A minibinder for a Granulicella 2-iminobutanoate/2-iminopropanoate deaminase

The target, 2-iminobutanoate/2-iminopropanoate deaminase from Granulicella, is represented by this sequence: MKKFALSLAVLALATAAPAFAQNKAIGFTPGAPFSEGYIAGKTLYVAGQQGPDANGKVTGTDIAFQTESTIKRIQKTVEQAGFKMTDIVSVTVYVTDLADVPAMNEVYKKLMPNPKPARATVKVAGLIGDAKIEISAIAVKQ

The starting design is a minibinder of 78 residues: SDVDVDELTRLVVAGEKQEFRDRLQAVAKNTTSEFDRRLANSLLFLAEYIFGARLSAAEFRSQVDRVAANTRALERRE

The two are predicted to dock like this:
Amino acid sequence: MKKFALSLAVLALATAAPAFAQNKAIGFTPGAPFSEGYIAGKTLYVAGQQGPDANGKVTGTDIAFQTESTIKRIQKTVEQAGFKMTDIVSVTVYVTDLADVPAMNEVYKKLMPNPKPARATVKVAGLIGDAKIEISAIAVKQ
Amino acid sequence: SDVDVDELTRLVVAGEKQEFRDRLQAVAKNTTSEFDRRLANSLLFLAEYIFGARLSAAEFRSQVDRVAANTRALERRE
């Protein structure tokens, strides 16, 4: 009785361990070239986001609008993944014009929680769809 | 506007980075205009880029116009 029960408990424990290593896509649509996010252990990787208007258009919108819309999209993915915005520890900001950075910072400071995550801000030659800004993030659960 | 764009443009073309900073710092400290304070602080933030890229007069004025437009957009959201 005791040896048989112990063998069952050991087998159940051994069969459960490998399944914990599976990573999880967030917001993946079949045929898409990427997921909106990806969970590996306690870490969430958020895909680079852009801030289209209600019609899916970024052309003609200003940097303040695009920054807000982009951060709201990040928030949606973070919350869908079961993370909190306060779990964000690293951010990369891509802009096409450094003249947009001061206004982006004002919106960013209002919307991002304290303490602010680590951040890189870089100018790039262009973004998809004539976007002014794209933001990616990494979140880690405590 | 308390931001003298013609004078700032001359300083950029001449490579006078410290005088550029000094003038904008004085505007930011002394102005009663929230618009001019934001514009001055934005140009101070960009000073290393402006002088490192060695912008022409036309390029600098275009950047100022963009910063000013963005500042107006921020004020409309408030």
């Amino acid at each position: 009785m005791k040896k048989f029960a112990l063998s069952l408990a050991v087998l159940a424990l051994a069969t459960a361990a490998p399944a914990f290593a599976q990573n999880k896509a967030i917001g993946f649509t079949p045929g898409a070239p990427f997921s909106e996010g990806y969970i590996a252990g306690k870490t969430l990787y958020v895909a680079g986001q852009q801030g289209p208007d209600a019609n899916g258009k970024v052309t003609g919108t200003d940097i303040a609008f695009q920054t807000e819309s982009t951060i709201k999209r990040i928030q949606k993915t973070v919350e869908q993944a079961g993370f909190k915005m306060t779990d964000i520890v690293s951010v990369t900001v891509y802009v096409t014009d450094l003249a947009d950075v001061p206004a982006m910072n004002e919106v960013y400071k209002k919307l991002m929680p304290n303490p602010k995550p680590a951040r890189a801000t870089v100018k790039v030659a262009g973004l998809i769809g004539d976007a002014k800004i794209e933001i990616s993030a990494i979140a880690v659960k405590q | 506007s308390d931001v003298d764009v013609d004078e700032l443009t001359r300083l950029v073309v001449a490579g006078e980075k410290q005088e550029f900073r000094d003038r904008l710092q004085a505007v930011a400290k002394n102005t009663t205009s929230e618009f001019d304070r934001r514009l001055a602080n934005s140009l101070l933030f960009l000073a290393e880029y402006i002088f490192g890229a060695r912008l022409s007069a036309a390029e600098f004025r275009s950047q100022v116009d963009r910063v000013a437009a963005n500042t107006r957009a921020l004020e409309r959201r408030e």

The site is largely helical. Target Leu98, Ala99, Val101, Pro102 and Ala103 form a nonpolar patch, bordered by the charges of Asp62, Asp97, Asp100, Glu106 and Lys110. The binder covers it with Phe45, Leu46 and Tyr49 from its third helix and a row of fourth-helix side chains running from Gln63 to Arg77. All structures and effects on binding come from computational prediction, not from measurement.

Each candidate is made from, and compared with, the best design so far, called the reference. Changes are always in the binder.

The first candidate has serine in place of Arg66, phenylalanine in place of Val67 and leucine in place of Asn70, and is strongly disfavored by the calculation. In the reference, Arg66 forms salt bridges with target Asp97 and Asp100, Val67 rests on target Ala99, and Asn70 hydrogen-bonds to target Asp100. No reliable pose emerges, plausibly because the aspartates lose their partners.

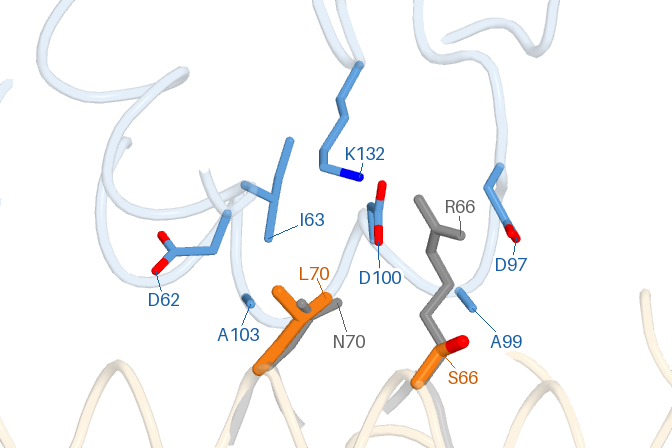
Leucine at 70 and serine at 66 are overlaid on the reference pose, with old side chains gray, new ones orange and target residues, including Asp97 and Asp100, blue. Throughout, dashed lines are the polar contacts of just the one model drawn; only those that persist from model to model count as bonds in the text.

Leucine in place of Phe45 with glutamate in place of Leu46 gives a large predicted loss. The original pair covers target Leu98, Ala99, Val101 and Pro102. The candidate cannot be placed with confidence, and the cost of burying a carboxylate on this nonpolar surface is a likely reason.

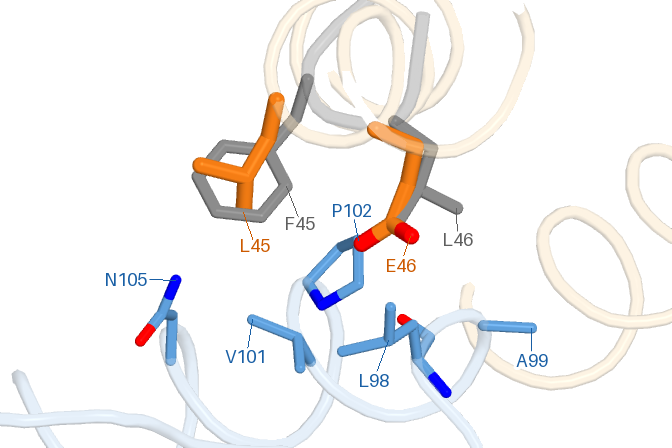
Glutamate at 46 and leucine at 45 appear with target Leu98, Val101 and Pro102.

Methionine in place of Val67, arginine in place of Asn70 and lysine in place of Glu78 are predicted to weaken binding greatly. The pose becomes uncertain. Longer side chains may not fit against target Ala99 and Ala103, and reversing the charge of Glu78 would turn its salt bridge with target Lys110 into a repulsion.

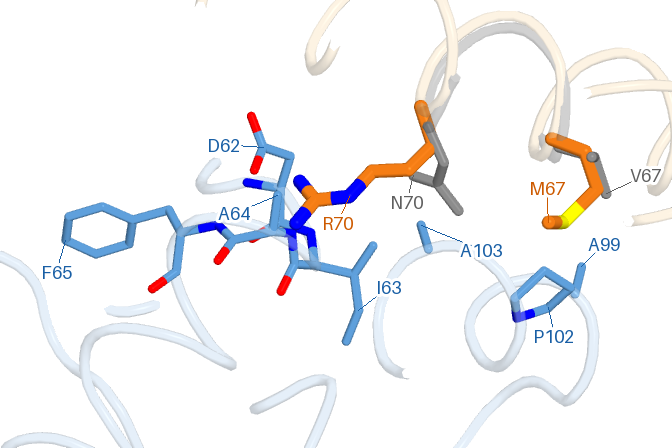
Arginine at 70 and methionine at 67 are laid onto the reference pose near target Ile63, Ala99 and Ala103.

With threonine in place of Val67 and histidine in place of Arg76, the predicted loss is large. No dependable complex results. Arg76 only grazes target Asp62, so suspicion falls on position 67, where threonine keeps the shape of valine but would bring a hydroxyl toward the methyl group of target Ala99.

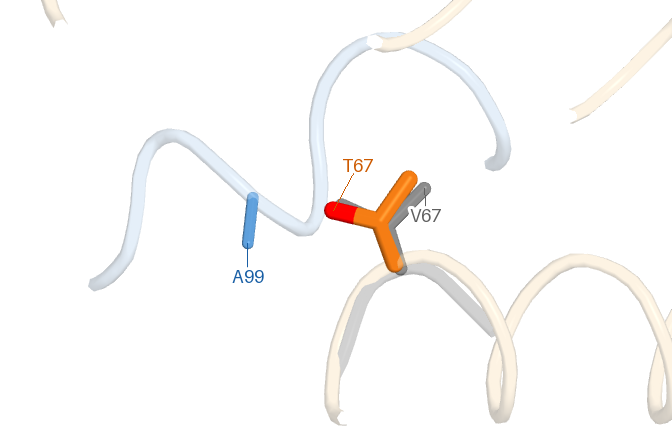
Threonine at 67 is shown with target Ala99.

Methionine in place of Ser42 with tyrosine in place of Asn70 is heavily disfavored. Ser42 lies against target Pro102, while Asn70 fits against target Ile63 and Ala103. Both replacements need more room, which may be why the binder finds no settled position.

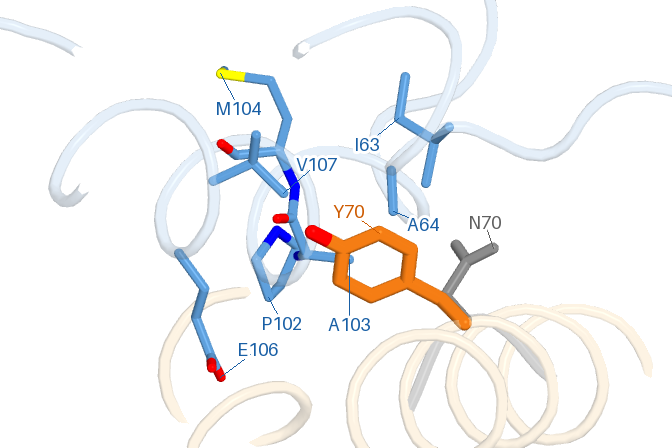
Tyrosine at 70 is overlaid on the reference pose among target Ile63, Ala103 and Val107.

Isoleucine in place of Leu46, leucine in place of Arg66 and valine in place of Leu74 bring a large predicted loss. Leucine cannot reproduce the salt bridges of Arg66, and valine may fall short of target Ala103 and Glu106, which Leu74 reaches. Without a trustworthy pose, both explanations remain inferences.

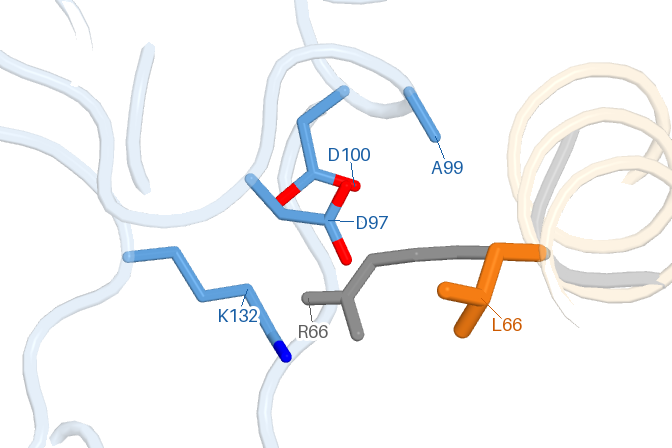
Leucine at 66 is set on the reference pose beside target Asp97, Ala99 and Asp100.

Tyrosine in place of Arg66 and alanine in place of Glu78 are predicted to weaken binding sharply. The changes remove charge pairs at opposite ends of the site, with target Asp97 and Asp100 and with target Lys110. These may help to orient the binder, whose placement is now unresolved.

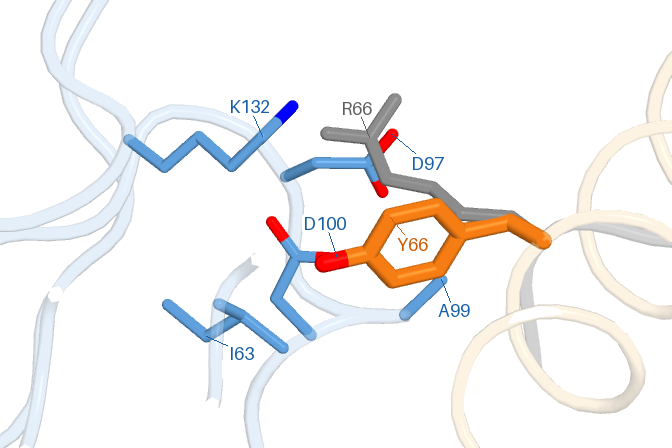
Tyrosine at 66 is superimposed on the reference pose near target Asp97, Asp100 and Lys132.

The candidate with lysine in place of Gln63 and glycine in place of Arg66 is strongly disfavored. Both original residues engage target Asp97, and no convincing pose survives their replacement. A positive charge one turn away apparently cannot stand in for the arginine, and glycine may also loosen the helix.

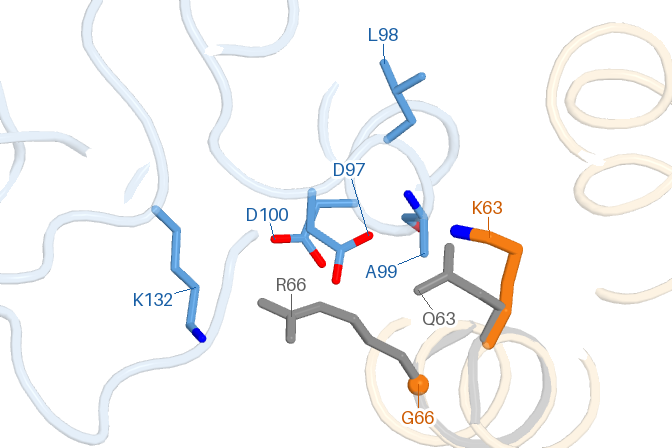
Glycine at 66 and lysine at 63 are overlaid on the reference pose by target Asp97, Leu98 and Asp100.

Leucine in place of both Gln63 and Glu75 is favored by the calculation. Position 63 trades its hydrogen bond to target Asp97 for packing on target Ala99, and binder Asn70 gains a hydrogen bond to that alanine's backbone. This seems to outweigh the loss of contact between binder Leu46 and the same alanine, and of the salt bridge from binder Arg38 to target Glu106. Arg38 also leaves the like charge of target Lys110. Leu75 makes no lasting target contact, so Leu63 is the likelier contributor. Both changes pass into the new reference.

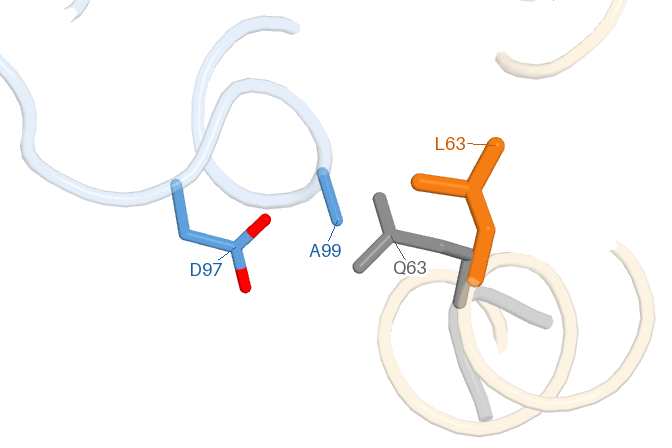
Leucine at 63 is drawn with target Asp97 and Ala99.

Phenylalanine in place of Tyr49 with tryptophan in place of Asn70 produces a large predicted loss. Phenylalanine could presumably still lie on target Leu98, but a bulky indole is unlikely to match the asparagine's hydrogen bonds to target Ala99 and Asp100. The binding mode is left undefined.

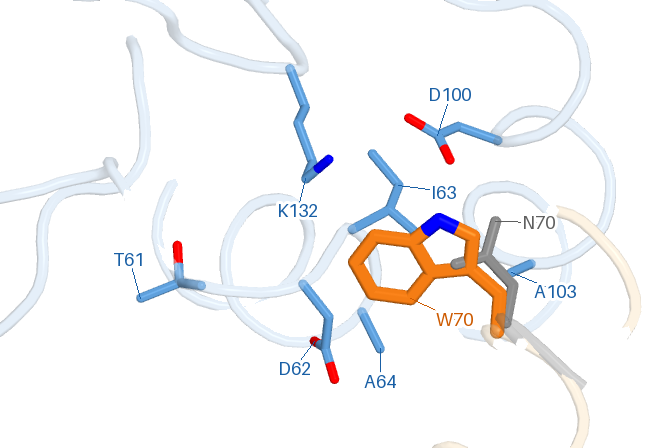
Tryptophan at 70 is laid onto the reference pose near target Ile63, Asp100 and Ala103.

Glutamate in place of Ser42, tyrosine in place of Phe45 and alanine in place of Leu63 are strongly disfavored. Glu42 and Tyr45 keep the earlier packing, Tyr45 adds a hydrogen bond to target Asn105, and binder Arg66 gains a salt bridge to target Asp100. Yet Ala63 hardly reaches target Ala99, binder Leu46 leaves target Leu98, and binder Asn70 loses its backbone hydrogen bond. Added polar contacts apparently do not repay a looser center.

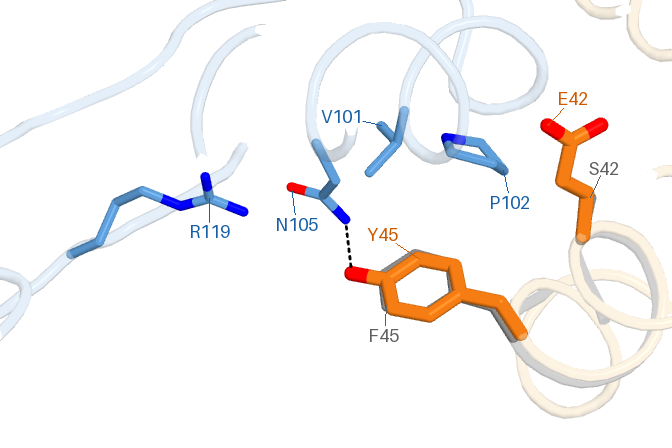
Tyrosine at 45 and glutamate at 42 appear with target Val101, Pro102 and Asn105.

Tryptophan in place of Tyr49, proline in place of Leu63 and serine in place of Leu74 are predicted to weaken binding greatly. Trp49 stays on target Leu98, but Pro63 only brushes target Ala99, and Ser74 gives up target Ala103 and Glu106. Binder Val67 and Asn70 also lose their hold on Ala99, although binder Leu46 shifts onto it from Leu98 and binder Arg66 pairs with target Asp100. The fourth helix seems less well seated, perhaps distorted by proline.

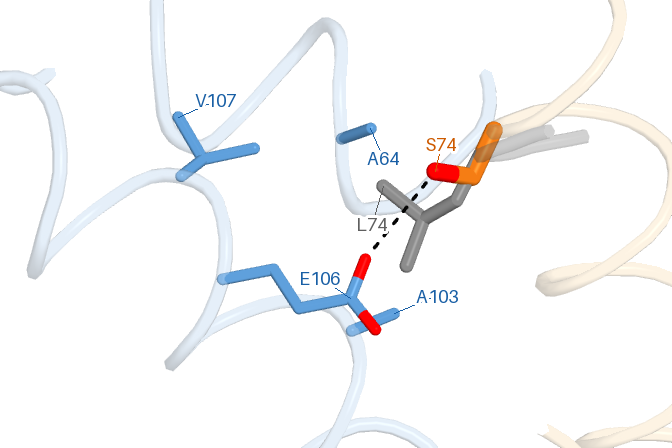
Serine at 74 is shown with target Ala103, Glu106 and Val107.

For tyrosine in place of Leu63 and isoleucine in place of Asn70, the calculation returns a large loss. An isoleucine side chain cannot hydrogen-bond to target Ala99 or Asp100. Since no firm pose is found, the fit of the tyrosine cannot be judged.

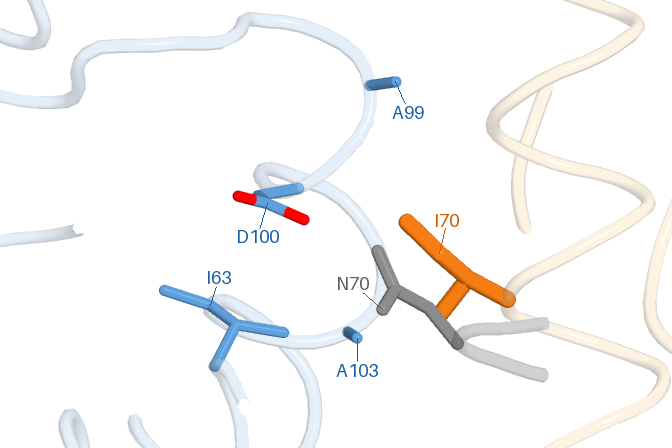
Isoleucine at 70 is drawn among target Ile63, Ala99, Asp100 and Ala103.

Methionine in place of Phe45 with serine in place of Ala73 gives a predicted gain. Ala73 scarcely meets target Asp62 in the reference, whereas the serine hydroxyl hydrogen-bonds to it. Met45 keeps contact with target Pro102 but loses Val101. The new hydrogen bond is a plausible source of the gain, while the contacts reveal no advantage for methionine. This candidate becomes the reference.

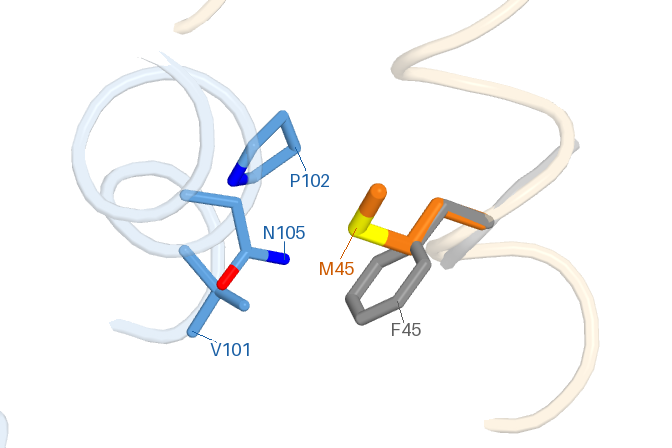
Methionine at 45 appears with target Val101, Pro102 and Asn105.

Proline in place of Tyr49, phenylalanine in place of Leu63 and alanine in place of Asp65 are predicted to strengthen binding. The Phe63 ring spans target Leu98 as well as Ala99, and this wider nonpolar cover may explain the result, even though binder Arg66 no longer rests on Ala99. Pro49 still touches target Leu98, and Ala65 has no steady partner on the target. Proline usually strains a helix, and the contacts do not explain its acceptance here. All three changes are carried forward.

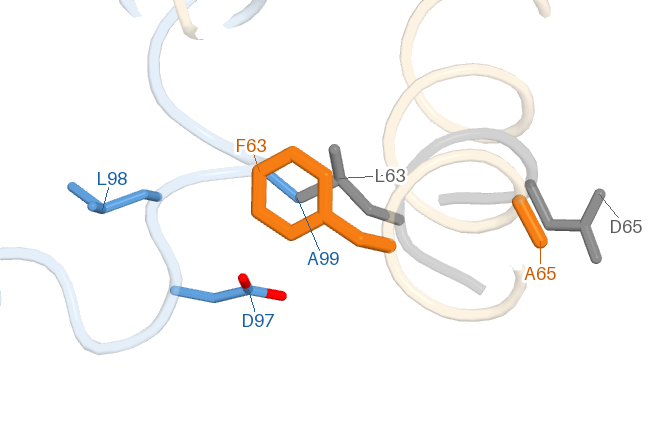
Phenylalanine at 63 and alanine at 65 are shown with target Asp97, Leu98 and Ala99.

Arginine in place of Leu46, asparagine in place of Ser73 and lysine in place of Arg77 are heavily disfavored. In the reference, Leu46 covers target Leu98 and Pro102, Ser73 and Arg77 share target Asp62, and Arg77 also lies along target Ala64 and Phe65. A charge on the nonpolar patch may account for the lack of a reliable pose, as may disturbed pairing with Asp62.

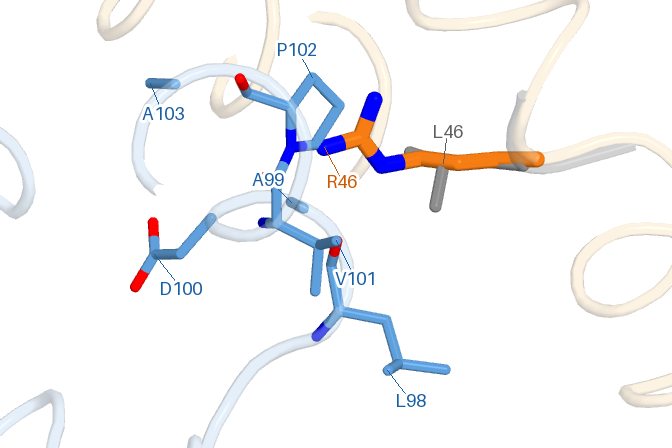
Arginine at 46 is overlaid on the reference pose beside target Leu98, Ala99 and Pro102.

Tryptophan in place of Phe63 with lysine in place of Asn70 leads to a large predicted loss. Lysine could in principle pair with target Asp100, but it is probably too long for the space that asparagine fills beside target Ile63 and Ala103. The pose is too uncertain to assess the tryptophan.

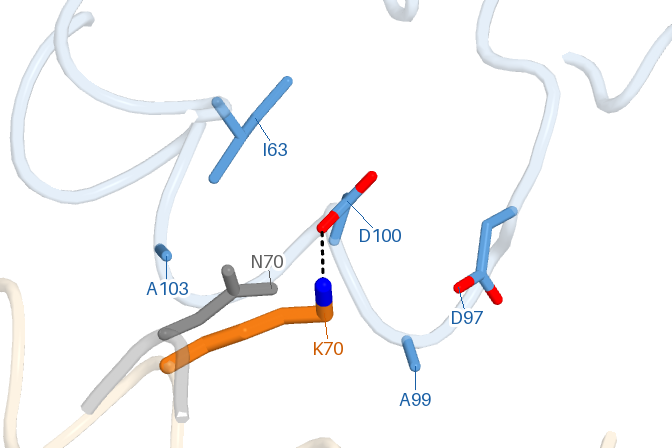
Lysine at 70 is drawn with target Ile63, Asp100 and Ala103.

Isoleucine in place of Phe63 and methionine in place of Asn70 are strongly disfavored by the calculation. The candidate gives up both the ring over target Leu98 and Ala99 and the amide that bonds to target Ala99 and Asp100. It adopts no clear pose, suggesting that nonpolar bulk alone cannot replace them.

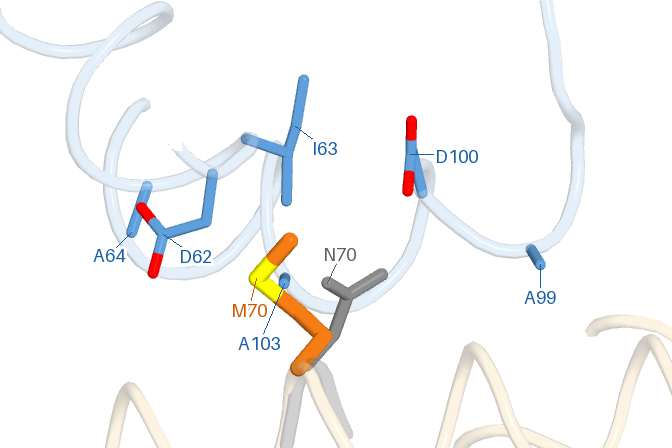
Methionine at 70 is set on the reference pose near target Ile63, Ala99 and Asp100.

The best design overall carries Met45, Pro49, Phe63, Ala65, Ser73 and Leu75, and represents a large predicted gain over the start. Its sequence is: SDVDVDELTRLVVAGEKQEFRDRLQAVAKNTTSEFDRRLANSLLMLAEPIFGARLSAAEFRSFVARVAANTRSLLRRE

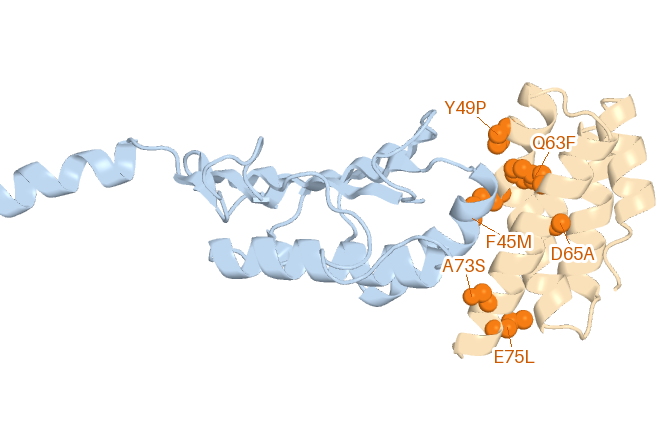
The final complex is shown whole, with the target pale blue, the binder pale orange and the side chains that differ from the start as orange spheres.

Against this target, the predictions favor a nonpolar center with matched polar partners around it. Binder Phe63, Leu46 and Val67 cover target Leu98, Ala99 and Pro102, assisted by binder Ser42, Met45 and Pro49. At binder position 63, leucine and then phenylalanine accompany predicted gains, and positions 45 and 49 also admit some variation. Binder Leu74 extends the packing to target Ala103 and Glu106.

Among the polar positions, the predictions favor a compact amide at 70, where asparagine bonds to target Asp100 and the backbone of Ala99, and arginine at 66 facing target Asp97. Every candidate replacing either is strongly disfavored, although always in company with other changes. At the edge, binder Ser73 and Arg77 offer a hydroxyl and a positive charge to target Asp62, and binder Glu78 answers target Lys110.

The predictions argue against charge at binder position 46, a polar or bulkier residue at 67, shorter side chains at 63 and 74, and any sacrifice of Arg66 or Asn70 for extra bulk. Because no change is tested alone, these preferences are inferred from combinations.